The starting design is a 70-residue helical minibinder that lays its second and third helices against 7,8-dihydroneopterin aldolase from Thermoclostridium stercorarium. All structures and binding effects here are computed estimates and would need confirming by experiment.

Target sequence: MLKIKLNNMQFYGYHGVLPEEKKLGQIFQVDVVVYISEECIKNDNLENTVNYVEIYNIVKNEIENQRYNLIEFLAERIAEKIHSFYSKPITRIIVRIRKPSAPINGILDYAEVEVDKNYG

Starting binder: MEEERERGVEKLDPEEAEEVLKLLIRQFMSKMRIILEQLKGDPERVEREISRAIRIFIIRLEPFLKRVER

The two are predicted to dock like this:
């Protein structure tokens, strides 16, 4: 089983339920892990595998051009869009979204959600 | 060609701009208070958290300024 990881992609967005989040926006940090069937790597052929540039662009578009209330829903949408684009070779997708600027009355590095979807 | 990075954020009239700026300043000051109160006696952590809070403030200030720019 092959894994492809895009770690700590960073984009500015306006997701969240709080007025501060909707009005000020914040940086979102995203990880994506894609699991690919080993059958898809029998050939040196891009059409049988996953292009991580396309995954990056899907994530960028969802963070920058959409506005959701819940980042767990945002993570679900990202996983769904990636799987729709690469439905055949992908067997599992993990999406992590971090809010390093989360408006919490306390000291922490970030709030994070993780979605783990199995397709195979 | 227009800057794509400015798309998706609407311009603010003066009253809206004041409200958003007040919110931005309030969030920053709240974080400063928490850092100084909760990390008292740990100067290295205080320095790190203040530096981080300043960076977050600047990151948020940039898109705000574009929304008030004519």
């Amino acid at each position: 089983m092959l894994k492809i990881k895009l770690n700590n992609m960073q984009f500015y967005g306006y997701h969240g339920v709080l007025p501060e989040e909707k009005k000020l926006g914040q940086i979102f940090q995203v990880d994506v892990v894609v699991y690919i069937s080993e059958e898809c790597i029998k050939n040196d052929n891009l059409e049988n595998t996953v292009n991580y540039v396309e995954i990056y662009n899907i994530v960028k578009n969802e963070i920058e051009n959409q506005r959701y209330n819940l980042i767990e829903f945002l993570a679900e949408r990202i996983a769904e869009k990636i799987h729709s684009f690469y439905s055949k070779p992908i067997t599992r997708i993990i999406v992590r979204i971090r809010k390093p600027s989360a408006p919490i009355n306390g000291i922490l590095d970030y709030a994070e959600v993780e979605v783990d979807k199995n397709y195979g | 060609m227009e800057e794509e990075r400015e798309r998706g954020v609407e311009k603010l009239d003066p009253e809206e701009a004041e409200e958003v700026l007040k919110l931005l300043i309030r969030q920053f000051m709240s974080k400063m208070r928490i850092i100084l109160e909760q990390l008292k006696g740990d100067p290295e952590r205080v320095e790190r958290e203040i530096s981080r809070a300043i960076r977050i403030f600047i990151i948020r200030l940039e898109p705000f300024l574009k929304r008030v720019e004519r």

On helix 2, binder Leu23, Leu24 and Gln27 cover a patch formed by target Glu20, Lys23 and Leu24. Binder Lys31, Ile34 and Gln38 meet the target loop around Gly106 and Ile107. On helix 3, binder Arg52 and Arg60 hydrogen-bond to the target backbone, while Ile59 and Pro63 rest on target Tyr12. Each variant is built from, and compared with, the best design so far, called the reference.

## Variant 1: position 6

The swap p.Glu6Gly removes a helix 1 side chain that has no lasting contact with the target. It leaves an equally good binder by prediction. Glycine makes no contact either, so the glutamate seems dispensable. The starting design remains the reference.

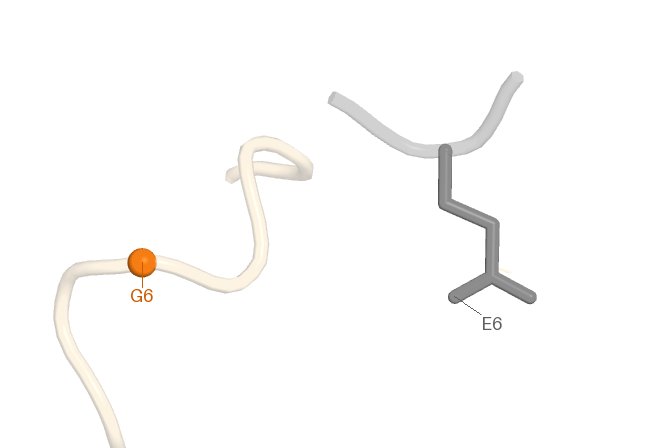
The p.Glu6Gly site, with the old binder overlaid on the new pose, has no target residue near enough to draw; close-ups show old side chains in gray, new ones in orange and target residues in blue. Here and below, any dashes link polar atoms that lie close in one sampled model; the text counts only contacts that most of the models share.

## Variant 2: position 8

Binder Gly8 lies in a loop, with no steady hold on the target. Introduce p.Gly8Ala and the result is a steep decline in predicted binding. The variant cannot be placed reliably on the target, so its contacts offer no explanation. The swap is dropped.

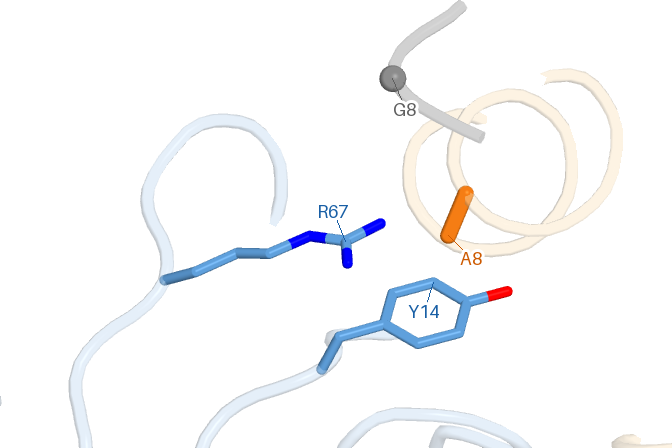
The p.Gly8Ala variant is overlaid on the earlier pose, beside target Tyr14 and Arg67.

## Variant 3: positions 27 and 35

In helix 2, p.Gln27Asn shortens a residue resting on target Glu20, and p.Ile35Trp enlarges one that grazes target Ile107. Predicted affinity goes down, and again no trustworthy binding arrangement emerges. Lost reach or added bulk could be responsible. Neither swap is kept.

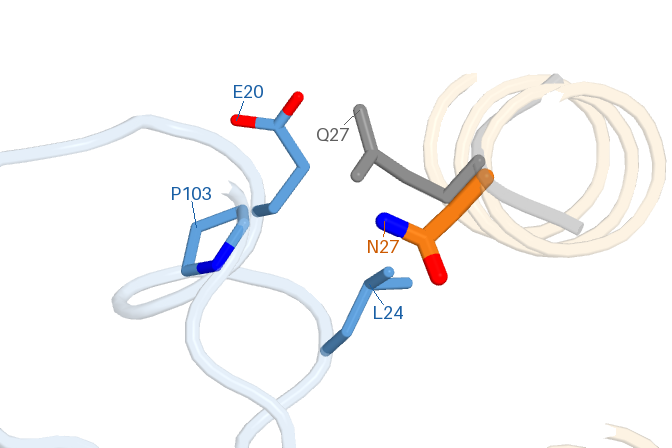
The p.Gln27Asn swap is shown with target Glu20, Leu24 and Pro103.

## Variant 4: positions 29 and 56

Here p.Met29Leu changes a helix 2 residue with no steady target contact, and p.Ile56Tyr replaces a helix 3 residue lying against target Ser101. What the pair produces is tighter predicted binding.

Binder Leu29 stays out of the interface, while Tyr56 covers target Pro100 as well as Ser101. Binder Lys31 gains a hydrogen bond to the backbone of target Ile104, and Arg60 gains one to target Ser101, although Gln27 slips off target Glu20. Aromatic rings fit well against proline, making tyrosine the likelier contributor, but neither swap is tested alone. This variant becomes the reference.

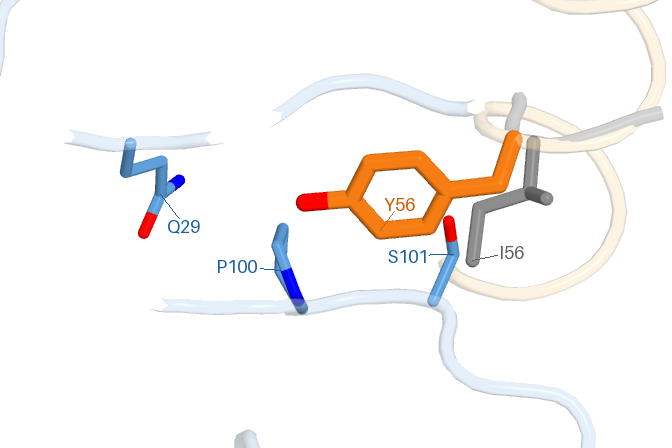
The p.Ile56Tyr swap is shown with target Gln29, Pro100 and Ser101.

## Variant 5: position 8

The loop swap p.Gly8Ala returns on the new reference, where the glycine still has no steady target contact. Modelled affinity for the target is greatly worsened.

Binder Ala8 now touches target Tyr14, and binder Met1 and Arg5 reach target Phe11 and Tyr12, while binder Pro63 loses Tyr12. The binder's N-terminal segment may be settling differently, at the expense of helix 3. The swap is set aside.

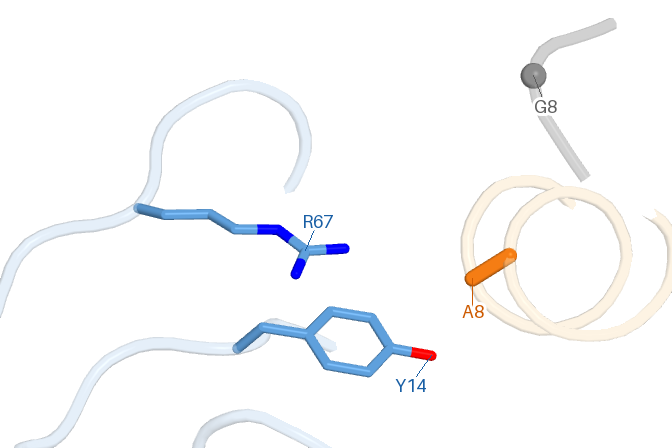
The p.Gly8Ala swap appears near target Tyr14 and Arg67, with the old binder overlaid on the new pose.

## Variant 6: positions 31 and 35

The swaps p.Lys31Tyr and p.Ile35Tyr put two rings on helix 2. The lysine bonds to the backbone of target Ile104 and Gly106, and the isoleucine only brushes target Ile107. The pair leaves a much weaker binder by prediction.

Binder Tyr31 bonds to the backbone of target Ala102 instead, and Tyr35 leans on Ile107. Binder Ile34 loses target Gly106, and binder Leu23 loses target Glu20. Rigid rings may fit this loop less well than a slender, flexible hydrogen-bond donor does. Both swaps are dropped.

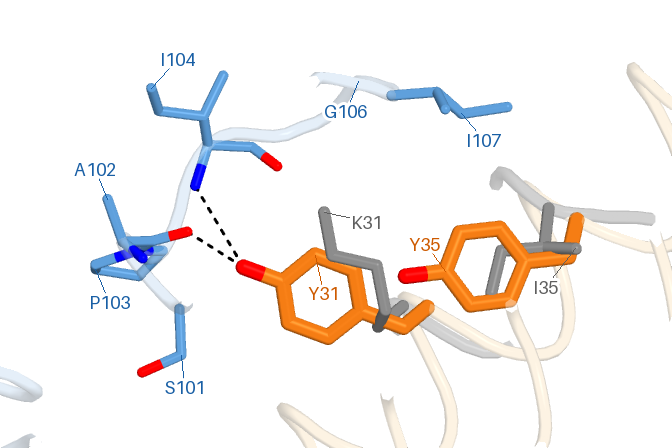
The p.Lys31Tyr and p.Ile35Tyr swaps are shown along target Ser101 to Ile104, Gly106 and Ile107.

## Variant 7: position 5

Binder Arg5, in helix 1, has no persistent target contact. Introduce p.Arg5Lys and there is essentially no shift in predicted binding. Lysine keeps the charge and likewise stays clear of the target. A bond from binder Arg67 to the backbone of target Lys23 appears, without evident benefit. The reference stands.

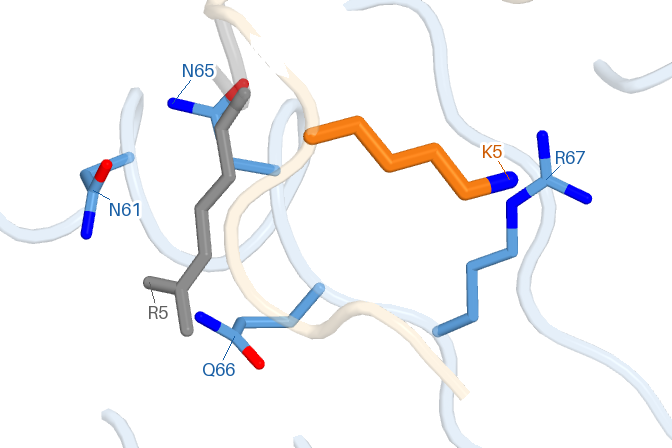
The p.Arg5Lys swap is shown near target Asn61, Asn65, Gln66 and Arg67.

## Variant 8: positions 34 and 52

The swap p.Ile34Arg replaces a helix 2 residue nestled against target Asn105, Gly106 and Ile107. On helix 3, p.Arg52Val removes a side chain that bonds to the backbone of target Pro100, Leu108 and Asp109. Predicted affinity falls sharply.

Binder Arg34 no longer reaches Ile107, and Val52 has no steady partner. Binder Lys31 also loses its backbone bonds, and Tyr56 loses target Ser101. The grip on this loop seems to loosen as a whole, though the blame cannot be divided. Neither swap is kept.

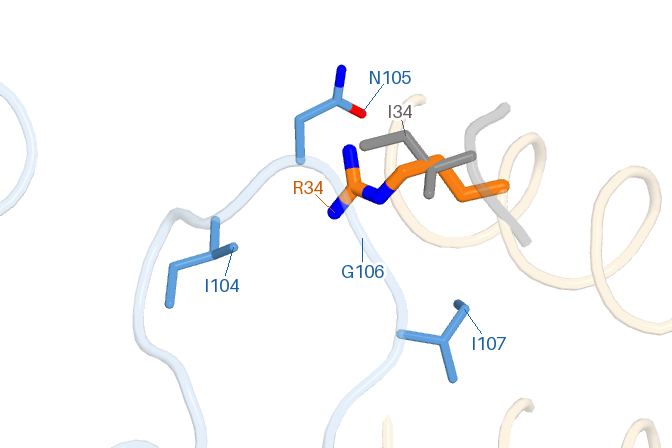
The p.Ile34Arg swap is shown with target Ile104, Asn105, Gly106 and Ile107.

## Variant 9: position 30

The swap p.Ser30Arg lengthens a helix 2 residue that makes no lasting target contact. What it produces is tighter predicted binding. Binder Arg30 forms a salt bridge with target Glu20, which probably explains the gain: arginine spans a gap that serine cannot and brings the complementary charge. This variant becomes the reference.

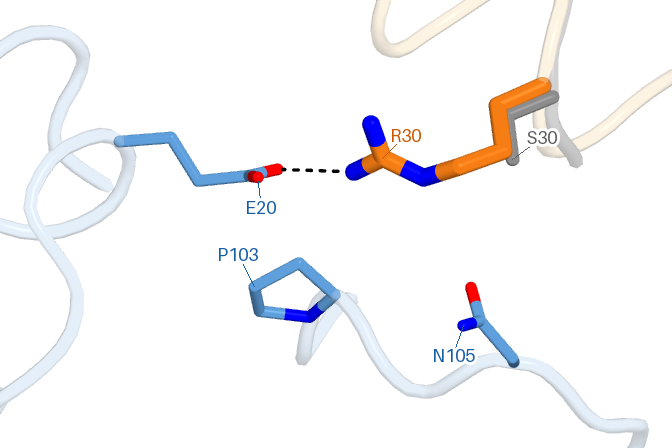
The p.Ser30Arg swap is shown with target Glu20, Pro103 and Asn105.

## Variant 10: positions 60 and 63

Helix 3 receives p.Arg60Glu and p.Pro63Ile. The arginine lies against target Tyr12 and Gln26 and hydrogen-bonds to Gly25 and Ser101, and the proline also rests on Tyr12. Computed affinity for the target is worsened.

Binder Ile63 keeps the Tyr12 contact, but Glu60 only skims Tyr12 and Ser101. New interactions, including a salt bridge from binder Glu10 to target Arg67, do not make up the loss. A carboxylate cannot donate hydrogen bonds as arginine does, which is a plausible cause. Both swaps are dropped.

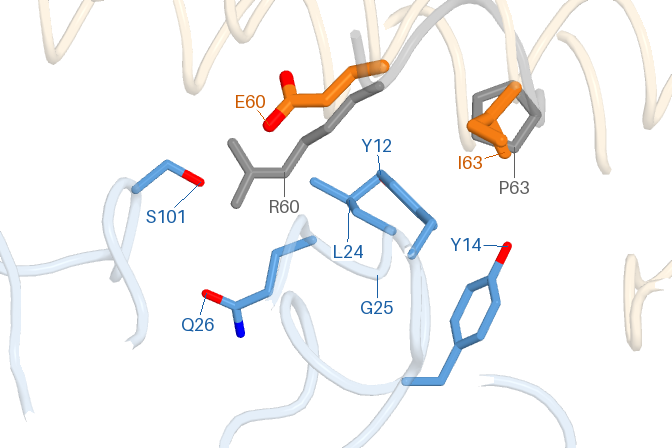
The p.Arg60Glu and p.Pro63Ile swaps are shown with target Tyr12, Tyr14, Leu24, Gly25, Gln26 and Ser101.

## Variant 11: positions 23 and 30

In helix 2, p.Leu23Trp enlarges a residue seated on target Glu20, Lys23 and Leu24, and p.Arg30Ser takes back the arginine paired with Glu20. Together they leave a weaker binder by prediction.

Binder Trp23 trades target Lys23 for Pro103, and Ser30 bonds to target Asn105. Binder Gln27 loses its hydrogen bond to Glu20. Given variant 9, the missing salt bridge could suffice to explain the decline, so the tryptophan's own effect is unclear. The reference is retained.

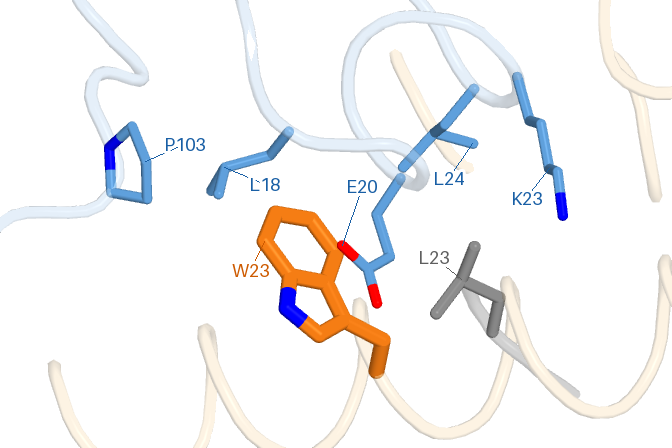
The p.Leu23Trp swap is shown with target Leu18, Glu20, Lys23, Leu24 and Pro103.

## Variant 12: positions 5 and 60

Binder Arg5 now grazes target Asn65, while Arg60 bonds to target Gly25 and Ser101. Introduce p.Arg5Leu with p.Arg60Lys and the result is a large decline in predicted binding.

Binder Leu5 has no steady contact. Lys60 still lies on target Tyr12 and Gln26, but keeps only the bond to the Ser101 backbone, and binder Pro63 loses Tyr12. Positive charge alone may not replace arginine's broad, branched donor group, although the swap at position 5 could contribute. Neither is kept.

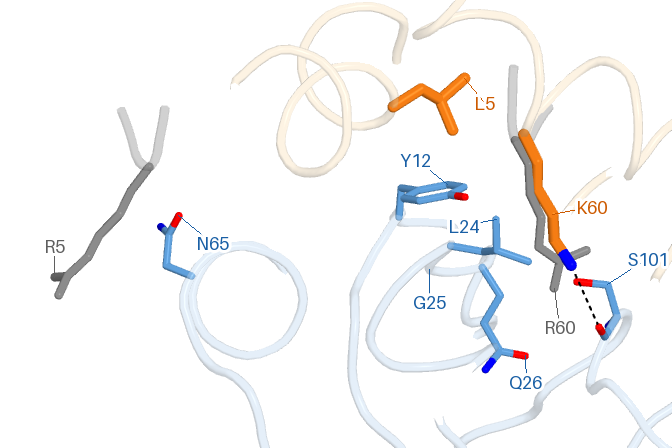
The p.Arg60Lys and p.Arg5Leu swaps are shown with target Tyr12, Leu24, Gly25, Gln26, Asn65 and Ser101.

## Variant 13: positions 27 and 49

The swap p.Gln27Met replaces a residue that bonds to target Glu20 and touches target Leu24. In helix 3, p.Glu49His replaces one that rests on target Ile107, close to the like charge of Asp109. Predicted affinity stays about the same.

Binder Met27 gives up the hydrogen bond but adds contact with target Pro103, and His49 keeps Ile107 without the charge repulsion. Small gains and losses may cancel. The reference stands.

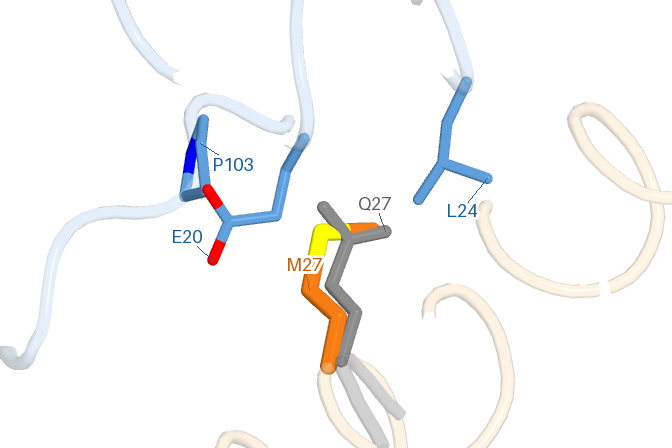
The p.Gln27Met swap is shown with target Glu20, Leu24 and Pro103.

## Variant 14: positions 52 and 56

On helix 3, p.Arg52Ala removes the side chain bonded to the backbone of target Pro100 and Asp109, and p.Tyr56Ile removes the ring covering Pro100 and Ser101. What they produce is far weaker predicted binding.

Binder Ala52 makes no steady contact, and Ile56 keeps only Ser101, so neither holds Pro100. Binder Lys31 also loses its bond to target Ile104. As in variant 8, a short nonpolar residue at position 52 accompanies a steep fall, suggesting that the arginine anchors this loop. Both swaps are dropped.

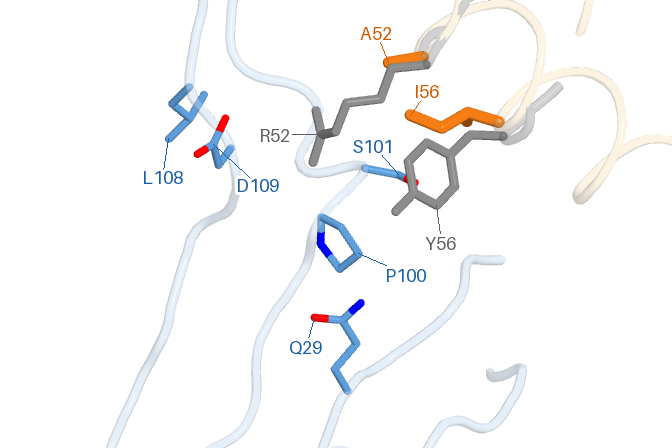
The p.Tyr56Ile and p.Arg52Ala swaps are shown with target Gln29, Pro100, Ser101, Leu108 and Asp109.

## Variant 15: position 31

The swap p.Lys31Arg changes the helix 2 residue bonded to the backbone of target Ile104 and Gly106. Modelled affinity for the target is maintained. Arginine makes the same bonds, so either long, basic donor appears to serve. The reference keeps its lysine.

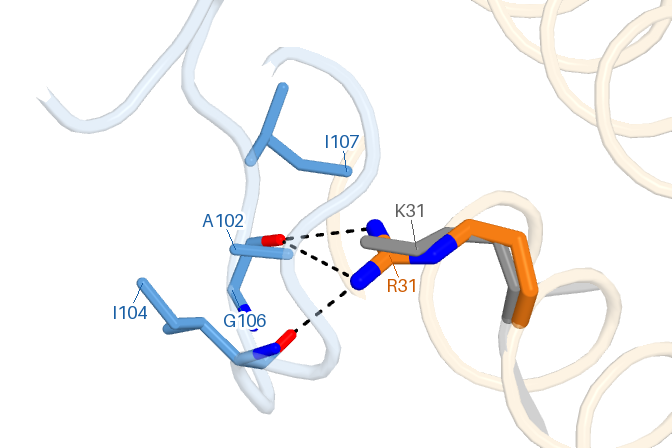
The p.Lys31Arg swap is shown with target Ala102, Ile104, Gly106 and Ile107.

## Variant 16: positions 6 and 60

Here p.Glu6Asp shortens a residue that brushes target Asn65, and p.Arg60Tyr replaces the arginine bridging target Gly25 and Ser101. The pair leaves a much weaker binder by prediction.

Binder Asp6 has no lasting contact. Tyr60 lies against target Tyr12, Gly25 and Gln26 and still bonds to Ser101, but the backbone bonds are gone. Every replacement tried at position 60 loses the bond to Gly25, pointing to backbone recognition as arginine's role, though each comes with a second swap. The reference is unchanged.

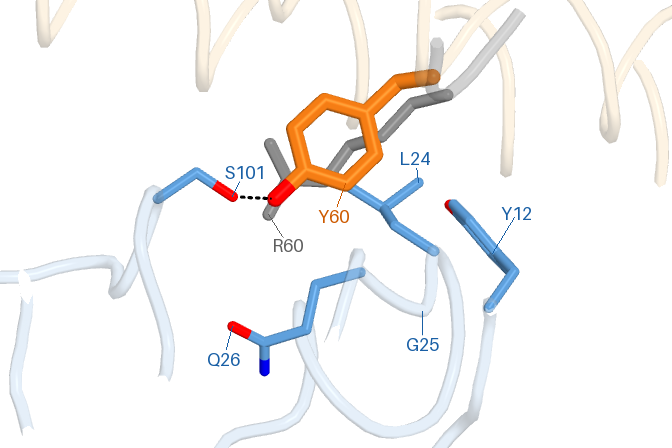
The p.Arg60Tyr swap is shown with target Tyr12, Leu24, Gly25, Gln26 and Ser101.

## Variant 17: position 63

Binder Pro63, in helix 3, rests on target Tyr12. Introduce p.Pro63His and the result is an improvement in predicted binding. Histidine has the same partner, so the contacts alone do not explain the gain. Its ring may fit the tyrosine better, or removing proline may steady the helix. This variant becomes the reference.

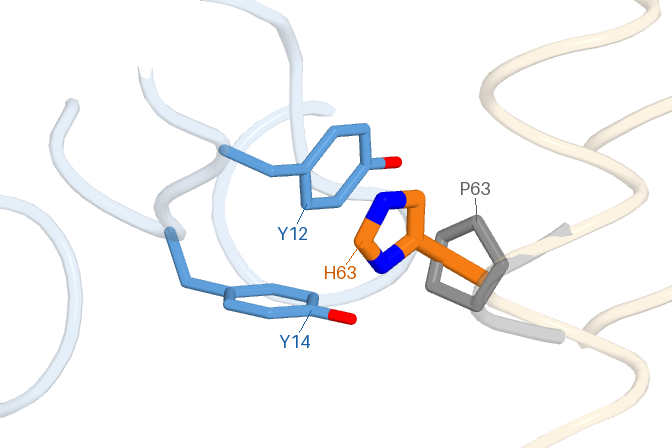
The p.Pro63His swap is shown with target Tyr12 and Tyr14.

## Variant 18: positions 8 and 31

This variant combines p.Gly8Ala with p.Lys31Arg. In the current reference, the loop glycine skims target Glu64, Asn65 and Arg67, and the lysine bonds to the backbone of target Gly106. Predicted affinity stays about level.

Binder Ala8 has no steady contact. Arg31 bonds to both target Ile104 and Gly106, while binder Ile34 loses target Ile107. The earlier cost of alanine evidently depends on the rest of the design, and the contacts do not show why. Neither swap is carried forward.

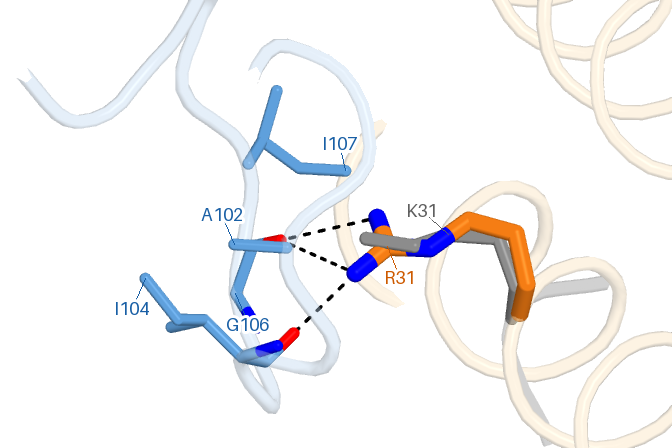
The p.Lys31Arg swap is shown with target Ala102, Ile104, Gly106 and Ile107.

## The final design

The best design overall is variant 17, carrying p.Met29Leu, p.Ser30Arg, p.Ile56Tyr and p.Pro63His. It is predicted to bind far better than the starting design, and its interface is modelled with confidence.

Final binder: MEEERERGVEKLDPEEAEEVLKLLIRQFLRKMRIILEQLKGDPERVEREISRAIRYFIIRLEHFLKRVER

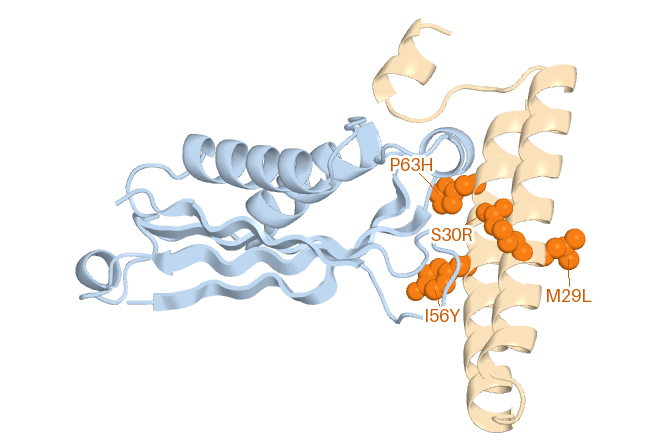
The final complex shows the target in pale blue and the binder in pale orange, with side chains that differ from the start as orange spheres.

## What the target wants

The predictions favor long hydrogen-bond donors directed at the target's exposed backbone: binder Arg52 at target Pro100 and Asp109, binder Arg60 at target Gly25 and Ser101, and lysine or arginine at binder position 31 for target Gly106. The clearest single gains come from binder Arg30, which pairs with target Glu20 and finally also bonds to Asn105, and from binder His63 on target Tyr12.

Close packing completes the modelled interface. Binder Tyr56 covers target Pro100, binder Ile34 meets target Ile107, binder Ile59 lies on target Tyr12 and Ile27, and binder Leu23 and Leu24 cover target Leu24. Helix 1 tolerates some change.

The predictions argue against replacing binder Arg52 or Arg60, putting charge at position 34, or adding bulky rings at positions 23, 31 and 35, though all these warnings rest on paired swaps. Glycine is the safer choice at binder position 8, where alanine is predicted to be costly in two of the three settings tried.